# Side-chain replacements in a nanobody against a putative bacterial tRNA methyltransferase

The target is a putative bacterial tRNA (cytidine(34)-2'-O)-methyltransferase.

Target sequence: MNPPPQPCFNIVLVAPEIPQNTGSIGRLCVCVDAALHLIKPLGFSLDEAHLRRAGLDYWPYLNWSLYENWNDFLARNNNPENMIFCSTKTTQNLYECTLRPGDWLVFGNEGHGLPPDFYEKYADKLFTIPMPGQHARSHNLANAVSIALYEGLRQMYWSKVL

Starting nanobody, numbered sequentially along the chain: QVQLQESGGGLVQPGGSLRLSCAASGDVSGIVLMGWYRQSPGKQRELVATISKRGITNHVYSVKGRFTISRENAKNAWYLQMNSLKPEDTGVYYCHALGDDYSESWGQGTQVTVSS

Structure prediction before any mutation:
Amino acid sequence: MNPPPQPCFNIVLVAPEIPQNTGSIGRLCVCVDAALHLIKPLGFSLDEAHLRRAGLDYWPYLNWSLYENWNDFLARNNNPENMIFCSTKTTQNLYECTLRPGDWLVFGNEGHGLPPDFYEKYADKLFTIPMPGQHARSHNLANAVSIALYEGLRQMYWSKVL
Amino acid sequence: QVQLQESGGGLVQPGGSLRLSCAASGDVSGIVLMGWYRQSPGKQRELVATISKRGITNHVYSVKGRFTISRENAKNAWYLQMNSLKPEDTGVYYCHALGDDYSESWGQGTQVTVSS
């Protein structure tokens, strides 16, 4: 098997609030060599015992970055063109998206989702993960990242059109 | 604060049409996303359609080709044109607005009933 591209994808968490979710996502990113990008403000300290308990043993291997705000993220990454944004406030299906190596998968926080101005700025780049259950409201952040990241990996390794 | 008022619901036969209207008042300049949700009996409220400030629309698959969301900026209003109505479209329809301050506003709902 050829070595995977590095990073296979870029996971971006905008103002994450719950350290256990970020810790679980960090572990996921190490497992598949994805990069993790954290946009302040965080709802927790990176020195917090909660983040340590959630994933300290893999944290030294994690390719991650911390940004003061969204504009800092854009500037330091040379204004990425290939971003898509996860939201429940759209109907564009994840499985209808084409995901390419190095794409930027952007997620909002647990309390409010994406920043509201993203619905103007990135209105044509939103996607949702289908929730066919009769009592569905939204996916847990770590679960949403896992689903989207592995759909991208499926397309990269298990699609005949790659 | 943003206040939303729906109108245009009612009883209609299958295959018929209705046009729902949502009028917004209050601090409407901050609205960045407008939408329609519906709640069928015994189910949770579900997204039907959205329209962005730039006019980008999204419709849930089950209504594509039958429903069209639109907006009228001068009146701070948006609409849901519902054609080829089916019994499964029956429910309470709510308009929704997302503000640039993270606030979400909901109308009180308007009943749509599709039956023979």

Every structure and outcome here is a computational prediction rather than a laboratory measurement.

## 1. Y102W

Y102W, when placed in the starting nanobody, leaves predicted binding about where it was. This CDR3 tyrosine lies against the target's H112, P115 and P116, and tryptophan covers the same residues. The larger ring finds no new partner, and the starting design remains the parent.

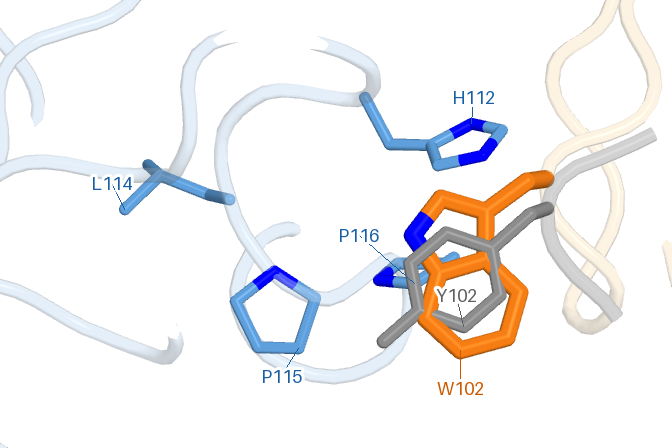
Y102W near target H112, L114, P115 and P116, with the old side chain gray, the new one orange and the target's residues blue. Here and below, any dashes link polar atoms that lie close in one sampled model; the text follows the consensus of the predictions, so the two can differ.

## 2. L98E

L98E is predicted to be strongly unfavorable for binding. The CDR3 leucine rests on target K89, P116 and Y119, whereas the glutamate variant has no reliable docked position. Despite the nearby lysine, a carboxylate probably suits these largely nonpolar surfaces poorly.

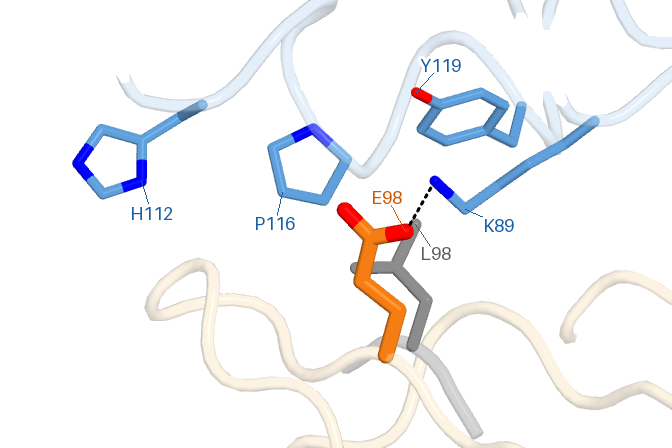
L98E with target K89, H112, P116 and Y119.

## 3. G99L

For G99L, the predicted effect on binding is negligible. Glycine and leucine at this CDR3 position both only graze target P116, so the added hydrophobic group appears to have little to bury itself against.

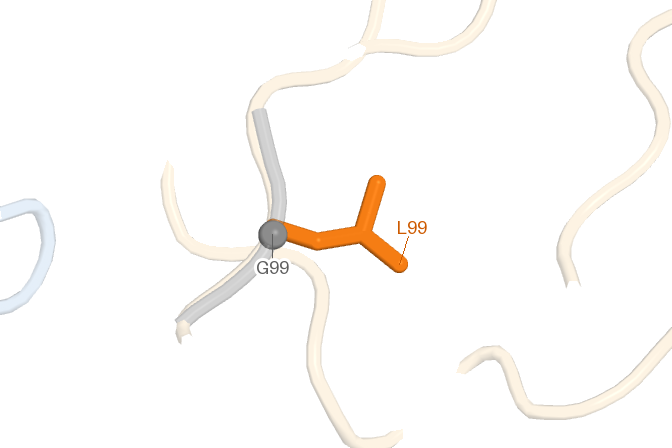
G99L, with no target residue near enough to be drawn.

## 4. R54G

With R54G, predicted affinity stays roughly level. The CDR2 arginine hydrogen-bonds to the backbone of target E120, while glycine makes no lasting contact. Elsewhere, the binder's framework Q44 gains a hydrogen bond to the backbone of target G133. Either the arginine contributes little or that gain offsets its loss.

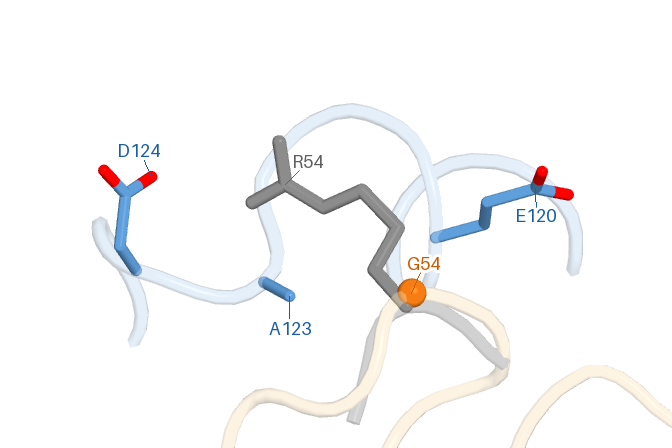
R54G with target E120, A123 and D124.

## 5. T50Q

Modelled binding under T50Q is impaired. The CDR2 threonine only brushes target K89, yet with glutamine the complex cannot be placed confidently. The longer side chain may crowd the surroundings of that lysine.

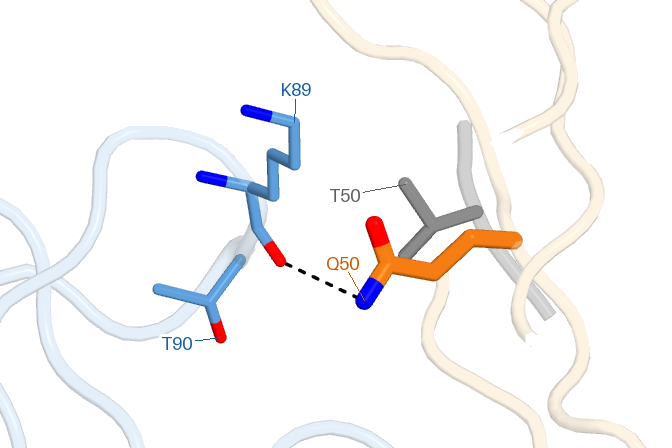
T50Q with target K89 and T90.

## 6. I56V+Y102G

I56V+Y102G, when introduced into the parent, leaves predicted binding essentially unchanged. In CDR2, valine keeps the isoleucine's contact with target A123 and adds D124. In CDR3, glycine gives up the tyrosine's packing on target H112, P115 and P116, merely skimming the last. The ring seems dispensable, although the valine could be compensating.

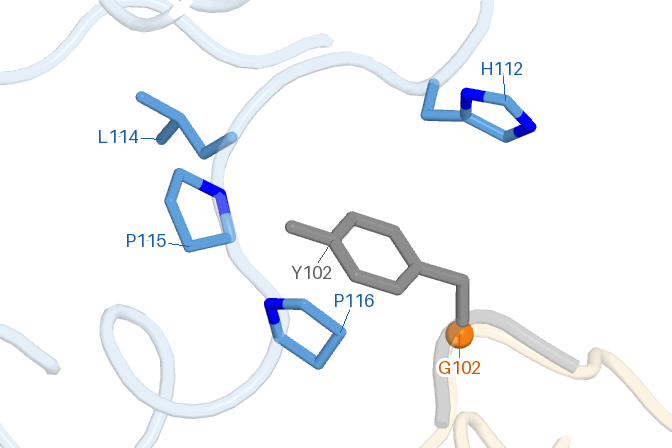
Y102G with target H112, L114, P115 and P116.

## 7. K53R

K53R is predicted to be neutral for binding. The CDR2 lysine lies against target E120, and arginine adds a salt bridge to that contact. An ion pair open to solvent often barely repays the cost of shedding water, which may apply here.

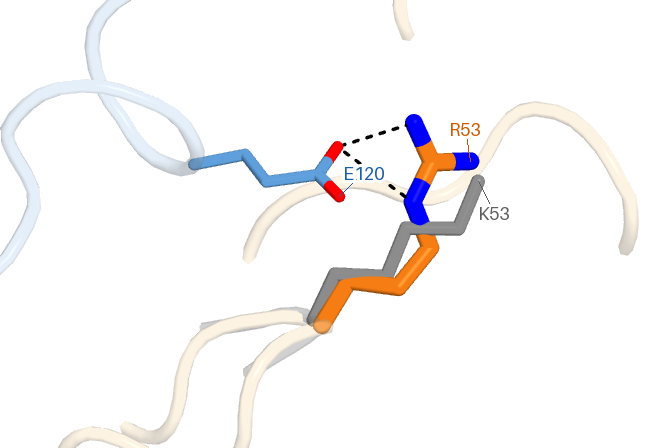
K53R with target E120.

## 8. L98G

For L98G, the predicted effect is severely unfavorable. Glycine removes the CDR3 side chain that sits against target K89, P116 and Y119, and no dependable complex emerges. Together with L98E, this suggests that the site needs nonpolar bulk.

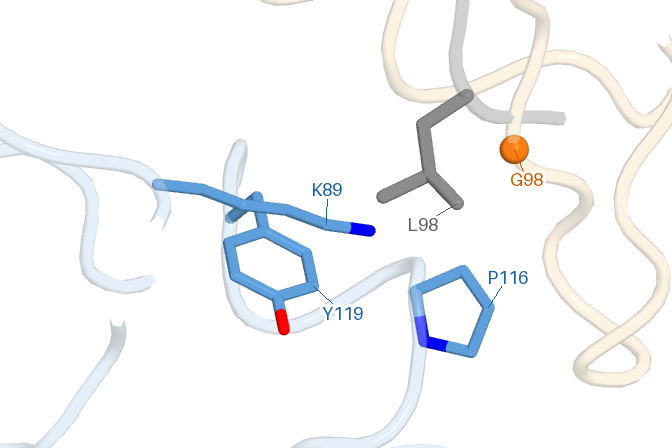
L98G with target K89, P116 and Y119.

## 9. S52T

With S52T, affinity is expected to increase. The CDR2 serine only skirts target Y119 and A123, whereas threonine packs against target E120 and hydrogen-bonds to it. Its extra methyl group may both add packing and orient the hydroxyl.

Other binder residues adjust: K53 trades its packing on E120 for a hydrogen bond through its own backbone, and Q44 loses packing on target H135 while gaining hydrogen bonds to the backbones of target M131 and G133. This variant becomes the parent.

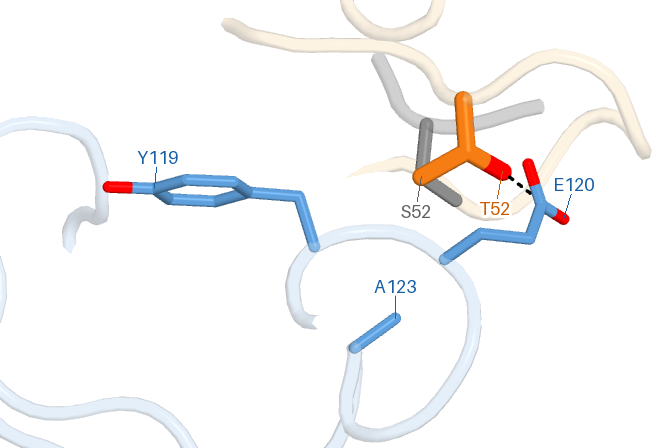
S52T with target Y119, E120 and A123.

## 10. V32A+L33S

Predicted binding under V32A+L33S is greatly impaired. In CDR1, the valine contacts target P116 and the leucine contacts K89 and Y119, the same patch that the binder's L98 covers. With both shortened, the docking becomes uncertain. Lost hydrophobic packing is a likely cause, but the two effects cannot be separated.

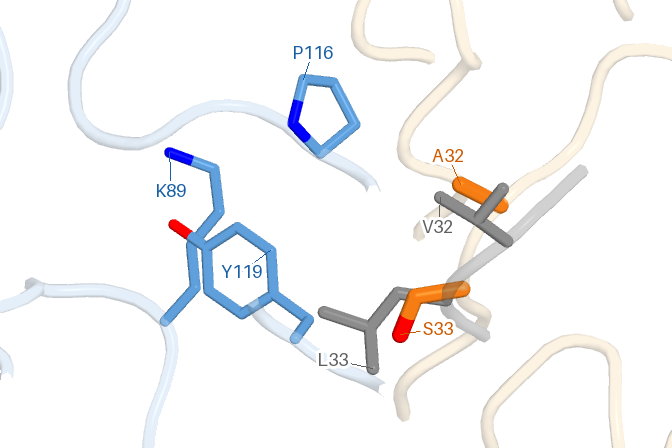
V32A+L33S with target K89, P116 and Y119.

## 11. E104F

E104F, when placed in the parent, shifts predicted binding sharply for the worse. The CDR3 glutamate forms a salt bridge with target K89, which phenylalanine cannot reproduce, and the variant has no convincing pose. A lysine flanked by binder leucines may particularly need a countercharge, though the ring's bulk could also interfere.

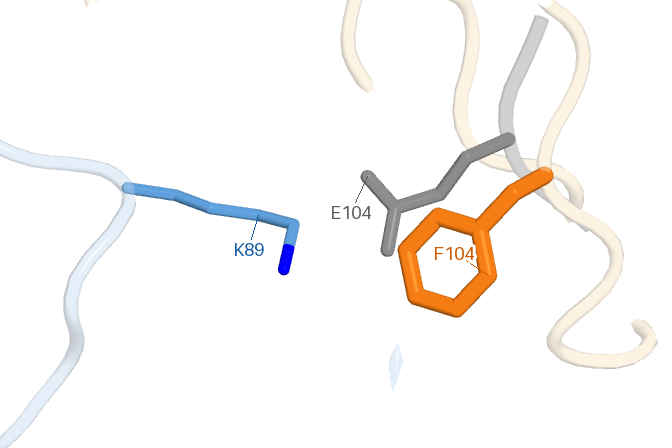
E104F with target K89.

## 12. T50E+K53Y

T50E+K53Y is computed to be highly unfavorable for binding. In the parent's CDR2, T50 lightly touches target K89 and the backbone of K53 hydrogen-bonds to target E120. The variant cannot be docked with confidence. The earlier T50Q result makes a longer side chain at 50 suspect, but the tyrosine may contribute too.

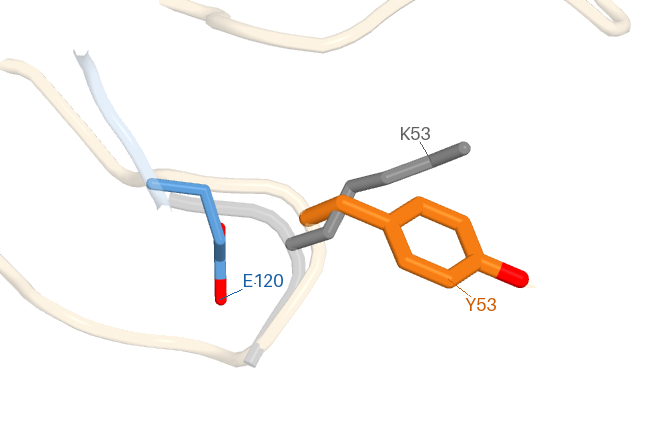
K53Y with target E120.

## 13. L98F

For L98F, the predicted effect is favorable. Phenylalanine meets the same target residues as the CDR3 leucine, namely K89, P116 and Y119. Its broad, flat ring plausibly fits better against proline, tyrosine and the lysine's aliphatic stem. The gain comes even though binder H96 loses its packing on K89 and binder Q44 its bond to target G133. The new parent carries S52T+L98F.

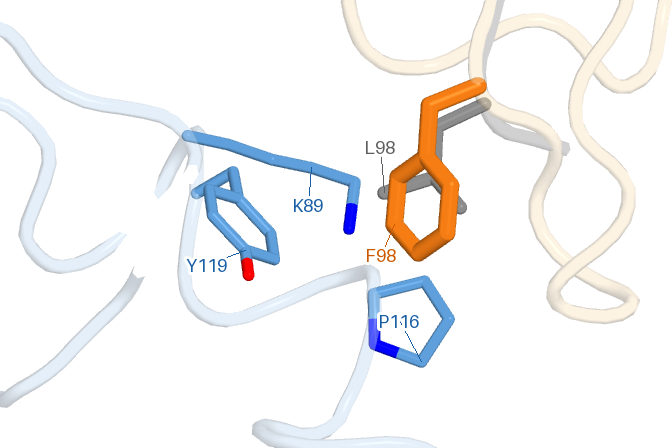
L98F with target K89, P116 and Y119.

## 14. R54N+Y102Q

With R54N+Y102Q, predicted affinity falls steeply. In CDR2, asparagine keeps the packing and backbone-mediated hydrogen bond that the arginine now makes with target E120, and adds a further bond to it. In CDR3, glutamine loses the tyrosine's contact with target P115, keeps H112 and P116, and hydrogen-bonds to H112. The backbone of binder G42 also gains a bond to target Q134. These contacts do not explain the decline, especially as both positions tolerated glycine in an earlier parent.

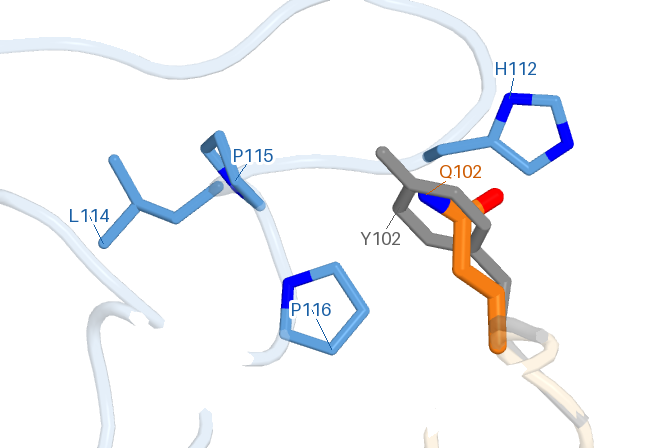
Y102Q with target H112, L114, P115 and P116.

## 15. R54K+N58G

Modelled binding under R54K+N58G is improved. Lysine retains the arginine's packing and backbone-mediated hydrogen bond with target E120. Also in CDR2, the asparagine grazes target T90, T91 and A123, while glycine grazes only T91. Glycine may let the chain settle more easily, but no new contact accounts for the gain and neither replacement is tested alone. Both join the parent.

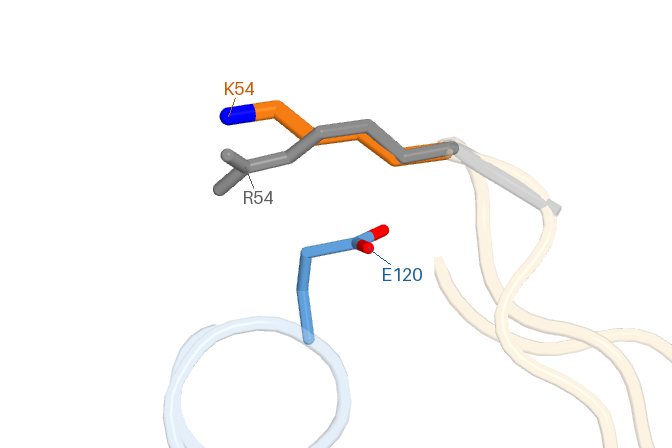
R54K with target E120.

## 16. G58L+D100F

G58L+D100F, when introduced into the parent, markedly weakens predicted binding. In CDR2, leucine packs on target T90, where glycine only brushed T91. In CDR3, phenylalanine keeps the aspartate's glancing contact with target P116 and just reaches D117. Crowding at 58 or a poorly buried ring at 100 could be responsible, but the contacts do not settle it.

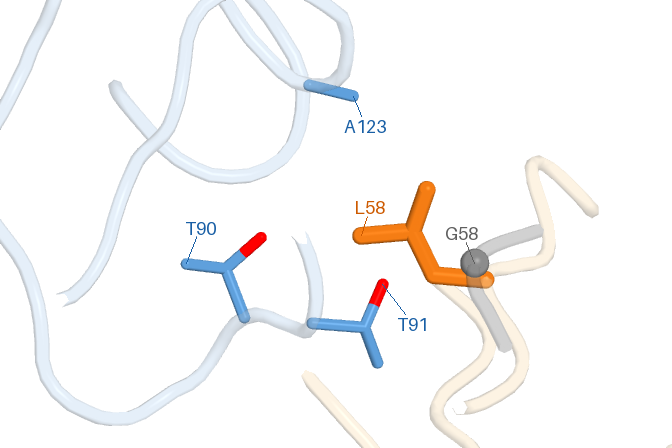
G58L with target T90, T91 and A123.

## 17. F98E

F98E is predicted to be very unfavorable for binding. Glutamate displaces the CDR3 ring from target K89, P116 and Y119, leaving no trustworthy pose. As with L98E, charge appears to be a poor substitute for nonpolar packing here, and the parent keeps its phenylalanine.

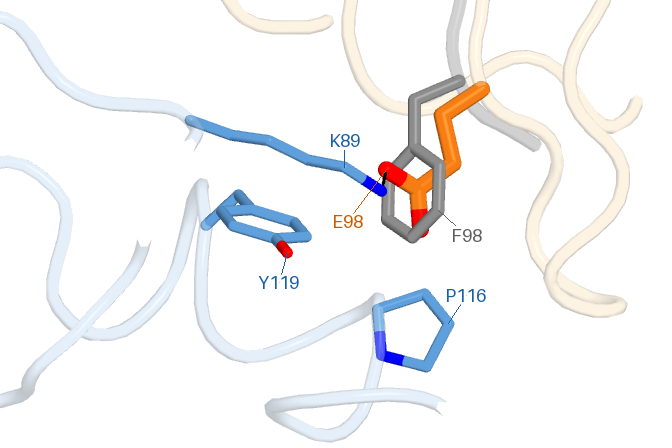
F98E with target K89, P116 and Y119.

## What the target asks of a binder

The best design carries S52T+R54K+N58G+L98F. It has a confidently modelled interface and is predicted to bind far better than the starting nanobody.

Final sequence: QVQLQESGGGLVQPGGSLRLSCAASGDVSGIVLMGWYRQSPGKQRELVATITKKGITGHVYSVKGRFTISRENAKNAWYLQMNSLKPEDTGVYYCHAFGDDYSESWGQGTQVTVSS

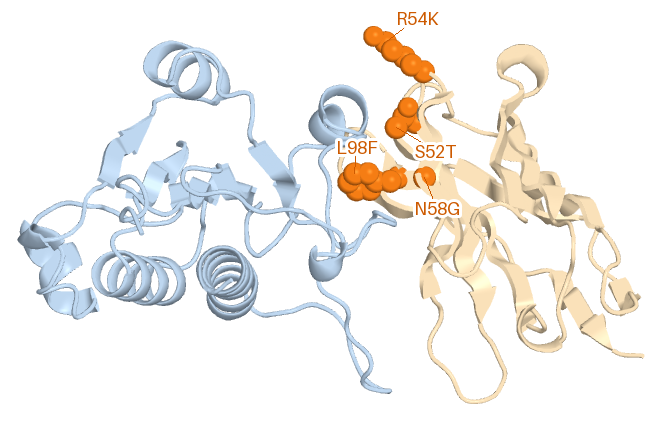
The final complex, with the target pale blue, the binder pale orange and the side chains that differ from the start as orange spheres.

The predictions chiefly favor nonpolar cover over target K89, P116 and Y119. Binder position 98 does best with phenylalanine among the residues tried, supported by V32 and L33, while an acidic residue at 104 pairs with K89. At target E120, they favor threonine at binder position 52, with backbone hydrogen bonds from 53 and 54. Lysine at 54 and glycine at 58 are supported only as a pair.

Further contacts in the model go untested: binder L47, H59 and V60 lie along target K89 to T91, and binder Q44 meets target Q134 to A136. Binder positions 99 and 102 appear more permissive.

The predictions disfavor glutamate or glycine at binder position 98, shortening 32 and 33 together, exchanging the acid at 104 for a ring, and lengthening the side chain at 50. They also disfavor R54N+Y102Q and G58L+D100F, both of which show that new contacts need not mean a better predicted interface.